# Side-chain replacements in a nanobody directed at a Tumebacillus protein

The target was an alpha-D-phosphohexomutase alpha/beta/alpha domain-containing protein from Tumebacillus, possibly a single domain of it.

Target sequence: MAVAQWGSVGLFCEEDGWYGESSREMTFVQAAVVAQAVASYMKNEIGTRNGMIVGFSGDLRGYLYAERIAEVLAGNDVIVWLCEGEVSEGQLCHAIRQEGLDGGLLVTGFGRATLQGLKFLSPENEQIIPAHIEPYVREIEAGVRGLQVKPYAQASREGALLLCAFQM

Starting nanobody, numbered sequentially along the chain: QVQLVETGGGLVQPGGSLRLSCTASGFTFKRYPMTWYRQAPGKQRELVAVISQNFSMFNYTDSVRGRFTISRDNTKNMVYLQMNSLKPEDTAVYYCNVINDDSWGQGTQVTVSS

Backbone model:
Amino acid sequence: MAVAQWGSVGLFCEEDGWYGESSREMTFVQAAVVAQAVASYMKNEIGTRNGMIVGFSGDLRGYLYAERIAEVLAGNDVIVWLCEGEVSEGQLCHAIRQEGLDGGLLVTGFGRATLQGLKFLSPENEQIIPAHIEPYVREIEAGVRGLQVKPYAQASREGALLLCAFQM
Amino acid sequence: QVQLVETGGGLVQPGGSLRLSCTASGFTFKRYPMTWYRQAPGKQRELVAVISQNFSMFNYTDSVRGRFTISRDNTKNMVYLQMNSLKPEDTAVYYCNVINDDSWGQGTQVTVSS
């Protein structure tokens, strides 16, 4: 069991994402920290221009986390597509490839027997794994960088946060 | 410099149809989502529809869902809005834009009246 190592309860960095402990619900602060780290990595290492997609699987509690993640991405000037309904990893991977997006995040575990977490989805032409992003998570939790959040209503009005549905 | 030219507006009776067109230049059109906005007299500009770079993702404001269809042609740098079953409350100046850009065209007036 991981204890909060950075002043708040942290998520474990795994091969495909960041996950919580089996006995505890992931918090909005944990999701926001990961989202900020992703945004910082993309801006500093990749030079994001095409935008990112955020979705959830499981029950509607996942949507609230996806919405928070999208607010953080928008606060970092990342154009973000927020899925308004449940999506599979395959659907998100397809959208990333089809649209040339910079990557994606999938909120997982709510309403399921699996751990709650945030799965990172790489862009088509680059293999980006959570270990590449983890140094930015550590900077935020150490207080070196802050969270940038753009409230949903503002981001939506400005077109920085776009609700999406998939067309068949 | 981003340049956007909207056409296709006009006067139409309730229940009628119009197709708006937007020609875009000054940026790499196919790399960005495109939007339609509208502004009625005395109201703030509102998002109407959005389409992703390669057509796999869309959304619409609730008041037009099922009646309006956004589409794009990446070879001609054009975005379209097919407007069916028009209502008086759809009366507005319609604008296209690339997301979060301060450059606006003149728009095209749509007037729906009996």

All structures and binding effects described here were computed, and would have to be confirmed by experiment.

1. The binder replacement S56L, in CDR2, was expected to enhance affinity. Serine had hydrogen-bonded to target E99 through its side chain. Leucine gave up that bond but lay against target H94, A95, Q98 and E99, keeping the backbone bonds to E99 and Q167. Covering this helical surface apparently outweighed both that loss and the loss of binder F55's backbone bond to E99. L56 was carried forward.

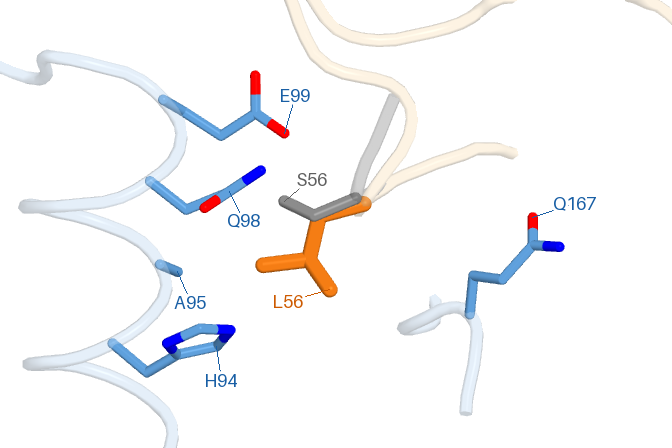
S56L beside target H94, A95, Q98, E99 and Q167, with the old side chain gray, the new one orange and target residues blue. Each close-up shows one of several predicted models, with close polar atoms joined by dashes; the text counts only contacts that most of the models share.

2. A candidate combining F55S and M57L in CDR2 outperformed the parent in silico. Position 55 only grazed the target in either form. L57 kept methionine's contacts with target W81, C164 and F166 and exchanged E99 for I53. A branched aliphatic side chain plausibly suited this hydrophobic patch, although neither replacement was tested alone. Both were retained.

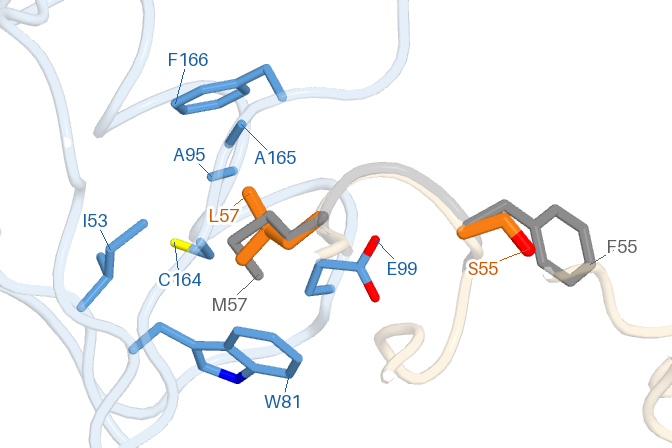
M57L and F55S with target I53, W81, E99, C164 and F166.

3. With F58K in CDR2 and I99L and N100R in CDR3, the candidate underperformed in silico. K58 kept the backbone bond to target A165 but lost the ring's packing against A165 and F166. L99 held target I79 while releasing G159 and L162, and R100 also settled against I79. Binder Q53 lost its bond to target N50, leaving several possible causes.

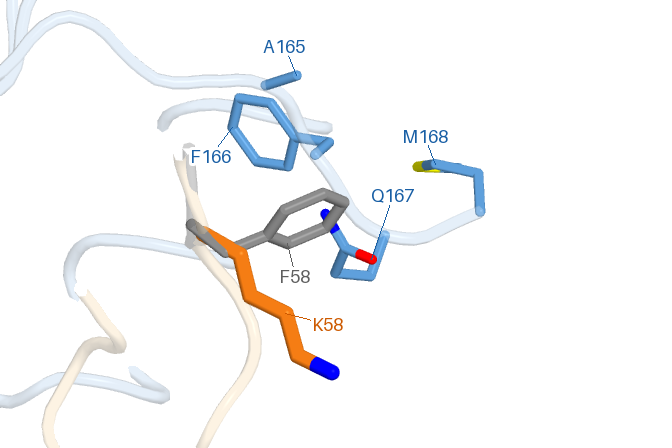
F58K with target A165, F166, Q167 and M168.

4. Affinity was expected to fall with L56W and F58N. Tryptophan still covered the target helix but lost F166 and the backbone bond to Q167, while N58 lost phenylalanine's packing and its backbone bond to A165. The pair seemed to loosen CDR2 from the target's C-terminal segment.

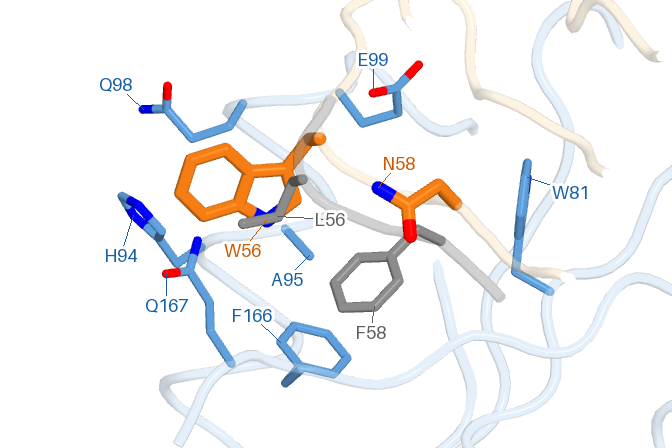
L56W and F58N with target H94, A95, Q98, E99, F166 and Q167.

5. F58K alone underperformed the parent in silico. Lysine preserved the backbone bond to target A165 and the contact with Q167, but no longer rested on A165 and F166. In this parent, a new contact between binder N59 and target C164 apparently did not make up for the missing ring.

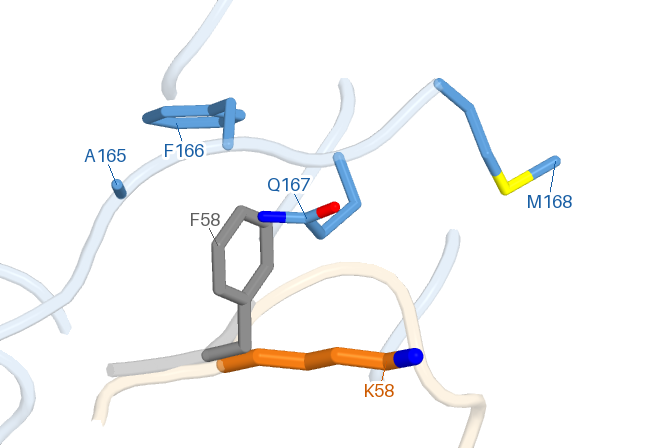
F58K beside target A165 through M168.

6. R31Q in CDR1, together with N100R, left predicted affinity essentially unchanged. Q31 removed a positive charge from near target R49, and R100 formed a salt bridge and a hydrogen bond with target D77 while touching I79. These seemingly favorable changes may have been offset by the loss of binder Q53's bond to target N50. The parent was kept.

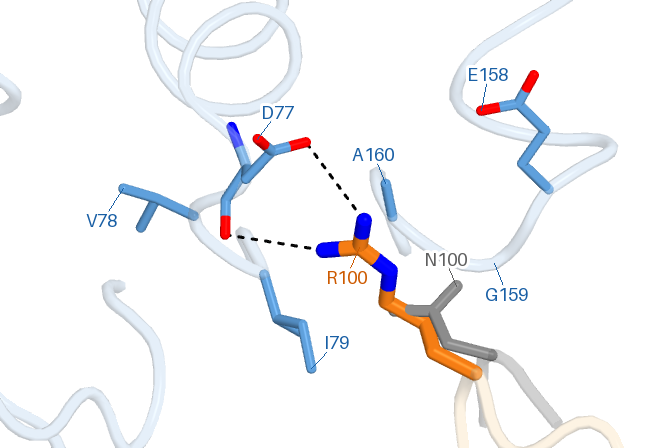
N100R with target D77, V78, I79 and E158 through A160.

7. The combination of Q53R, L56G and I99L was expected to reduce affinity. In CDR2, R53 traded a bond to the backbone of target N50 for one to that of E99, and in CDR3, L99 lost target G159. Glycine kept both backbone bonds at position 56 but surrendered all of leucine's packing, which was probably the largest cost.

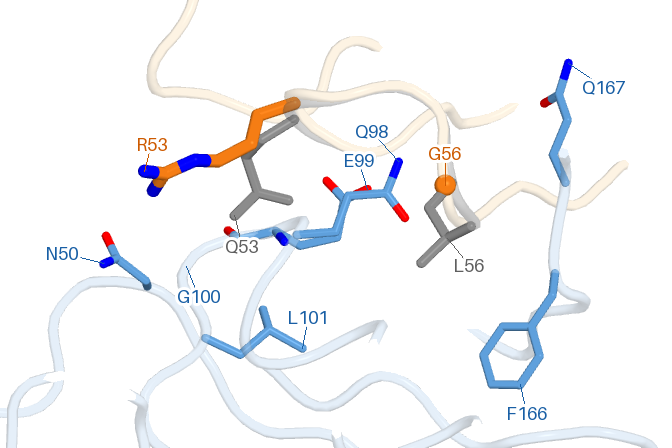
L56G and Q53R with target N50, Q98, E99, F166 and Q167.

8. The candidate bearing L56R and N59I, both in CDR2, greatly underperformed in silico, and no reliable binding geometry emerged. In the parent, L56 had covered the target helix and N59 had bonded to the backbone of target L163. Introducing a charge at the first site or removing the amide at the second could have been responsible.

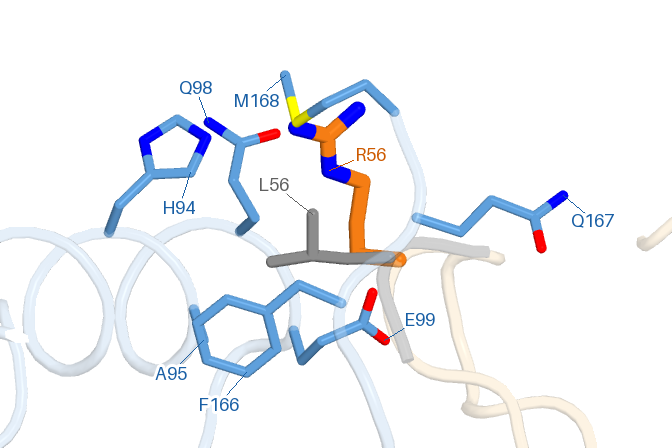
L56R with target H94, A95, Q98, E99 and F166.

9. Together, Q53R, F58K and I99L were expected to enhance affinity. R53 left target N50 to lie against E99 and bond to its backbone. K58 retained only target Q167, and L99 only I79. Binder N59 shifted its packing from target L163 to L162, and binder P33 lost target W81. Arginine may have suited the acidic E99, but the contacts did not readily explain the gain, and each replacement had appeared in a poorer candidate. All three entered the parent.

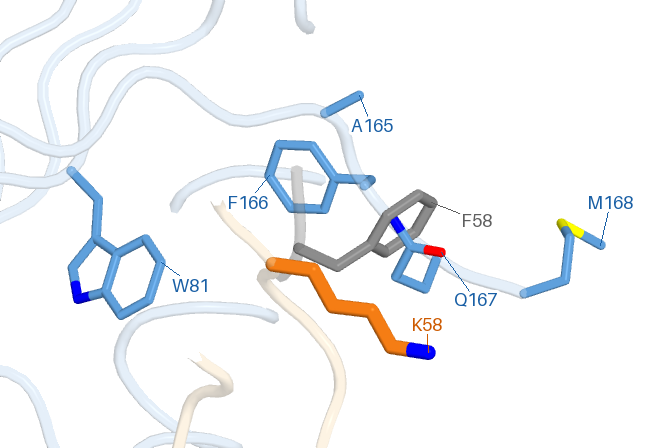
F58K with target W81, A165, F166 and Q167.

10. L56Y with K58N was expected to reduce affinity sharply. Tyrosine kept leucine's packing partners and added target H94, yet lost the backbone bond to Q167, and N58 scarcely reached the target. As in candidate 4, an aromatic residue at 56 with asparagine at 58 appeared to weaken the hold on the target's C-terminal segment.

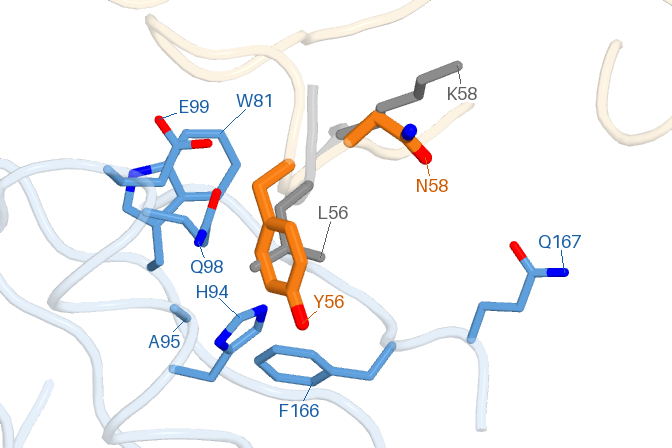
L56Y and K58N with target H94, A95, Q98, E99, F166 and Q167.

11. The CDR2 pair V50Y and L56F underperformed by a wide margin in silico. Y50 kept valine's contacts with target W81 and L162 and added packing and a hydrogen bond at L163. However, the binder shifted: F56 lost its backbone bond to target Q167, and R53, L57 and K58 lost packing against target E99, I53 and Q167, respectively. The larger rings may have fitted only by displacing the loop.

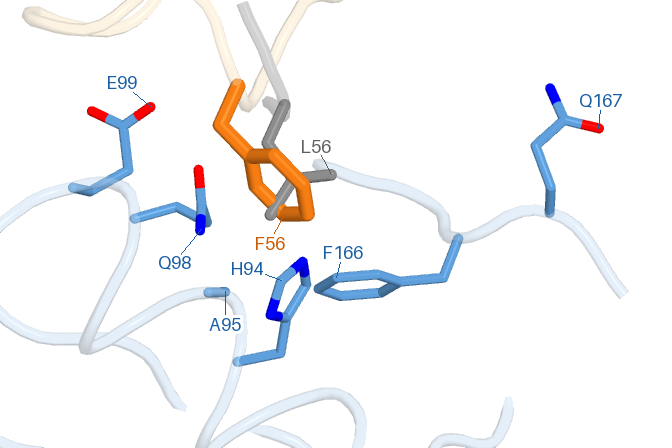
L56F with target H94, A95, Q98, E99, F166 and Q167.

12. A large reduction in affinity was expected from R53K, L57Y and L99I, and the binder could not be placed with confidence. Isoleucine had been tolerated at 99 earlier. Likelier causes were therefore a bulky phenol where L57 had met target I53, W81 and F166, or the loss of arginine's interactions with target E99.

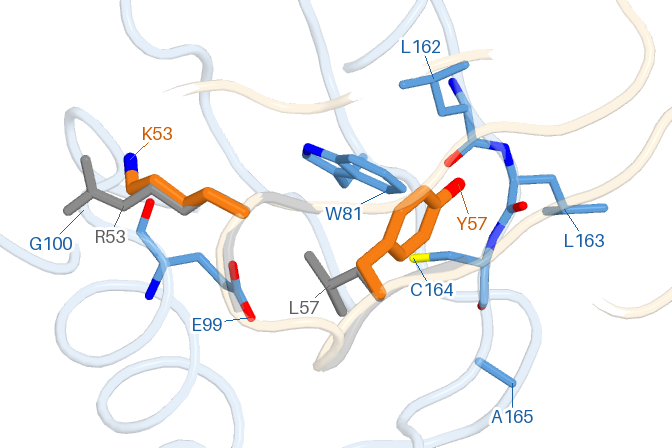
L57Y and R53K, laid onto the parent's pose, with target W81, E99, G100 and C164.

13. P33F in CDR1 performed on a par with the parent in silico. Proline had made no consistent target contact, whereas phenylalanine reached target W81 and L101. The added hydrophobic contact brought no clear benefit, and the candidate was set aside.

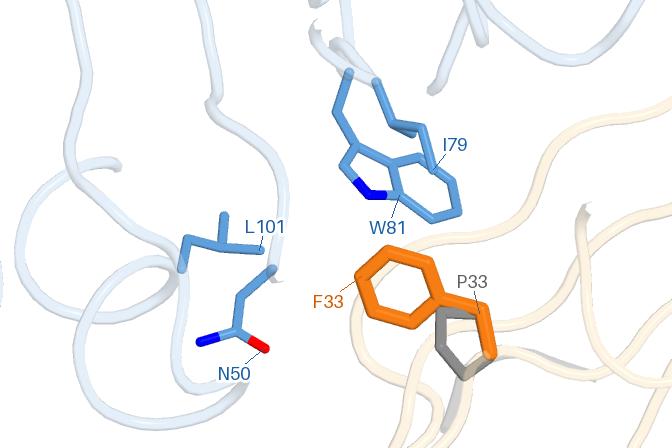
P33F with target N50, I79, W81 and L101.

14. I51L in CDR2 was expected to reduce affinity substantially. Both side chains merely brushed target W81. Nearby, binder V50 and N59 lost target L162, although other contacts appeared, including a backbone bond from binder K58 to target A165. Direct contacts did not explain so large an effect, which suggested that I51 supported the shape of the loop.

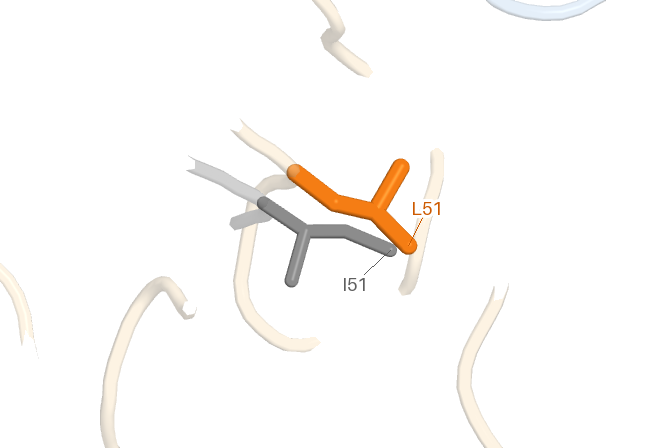
I51L, with no target residue close enough to be drawn.

15. P33F combined with N54Q in CDR2 outperformed the parent in silico. F33 lay against target I79 and W81. Q54 gave up asparagine's contacts with target Q98 and leaned on E99, keeping its backbone bond there, while binder R53 gained hydrogen bonds to target N50 and G100. Since P33F alone had been neutral, the gain seemed to require N54Q, either by itself or in concert with F33. Both were carried forward.

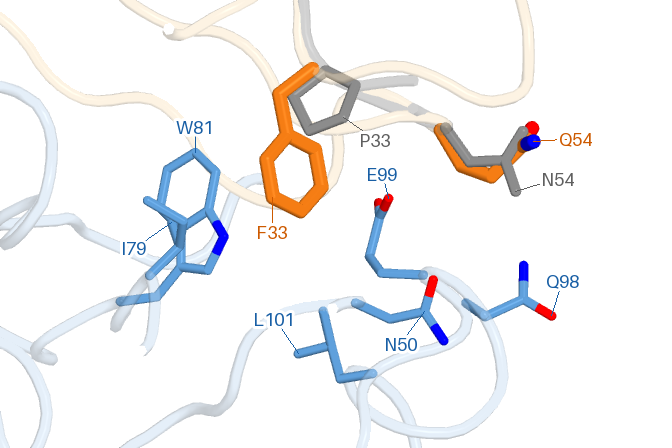
N54Q and P33F with target N50, I79, W81, Q98 and E99.

16. The candidate with S55Q, L57F and L99Y severely underperformed in silico and yielded no dependable complex. In the parent, S55 had been peripheral, L57 had fitted against target I53, W81 and F166, and L99 had touched I79. Crowding by a ring at 57 would agree with candidate 12, but the other replacements could not be excluded.

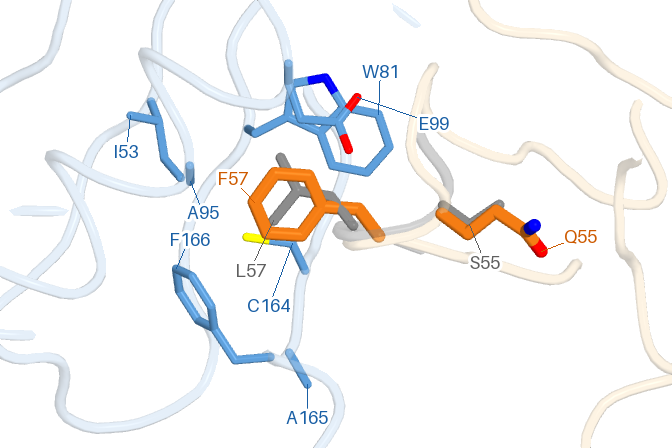
L57F and S55Q with target I53, W81, E99, C164 and F166.

17. S52Q in CDR2, paired with L99I, was expected to reduce affinity greatly, and the binding arrangement was left uncertain. S52 had sat against target W81 and E99 and hydrogen-bonded to the latter. Because earlier parents had accommodated I99, the more plausible cause was a lack of room for glutamine.

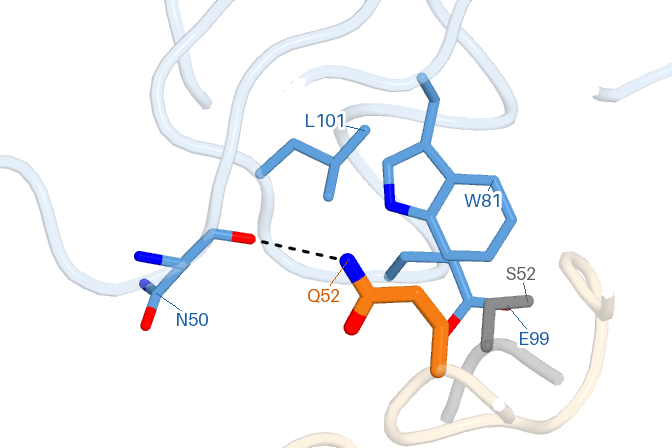
S52Q with target N50, W81, E99 and L101.

18. S55A with L57V markedly underperformed the parent in silico, giving no trustworthy pose. Valine may have been too short to span target I53, W81 and F166 as leucine had. Although S55 had made little contact, an effect of alanine on the loop also remained possible.

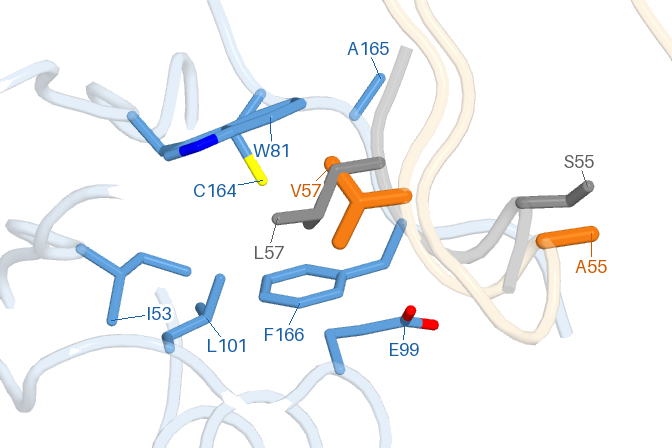
L57V and S55A with target I53, W81, E99, C164 and F166.

The best design was candidate 15, which far outperformed the starting nanobody in silico and had a confidently predicted interface. It carried P33F, Q53R, N54Q, F55S, S56L, M57L, F58K and I99L.

Final sequence: QVQLVETGGGLVQPGGSLRLSCTASGFTFKRYFMTWYRQAPGKQRELVAVISRQSLLKNYTDSVRGRFTISRDNTKNMVYLQMNSLKPEDTAVYYCNVLNDDSWGQGTQVTVSS

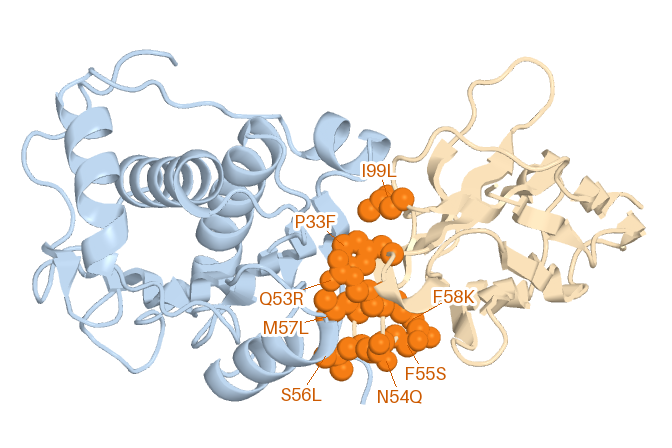
The final complex, with the target pale blue, the binder pale orange and side chains that differ from the start as orange spheres.

Overall, the predictions favored an interface carried by CDR2, with leucine at binder positions 56 and 57. The first covered the target helix around A95 and E99 while preserving a backbone bond to Q167, and the second occupied the hydrophobic patch of target I53, W81 and F166. Around target E99, they favored a small hydrogen-bonding serine at 52 and, in combination with other replacements, the longer polar side chains R53 and Q54. Hydrophobic binder residues F33, V50 and L99 covered target I79, W81 and L162, while the amide of binder N59 bonded to the backbone of target L163. Lysine at 58 was favored only alongside R53 and L99.

The predictions argued against replacing binder I51 with leucine. They also disfavored candidates with aromatic residues, glycine or arginine at 56, aromatic residues or valine at 57, greater bulk at 50 or 52, or asparagine at 58, although these were tested only in combinations. Extra contacts alone were not enough: the favored side chains were those that appeared to fit without disturbing how CDR2 lay against the target.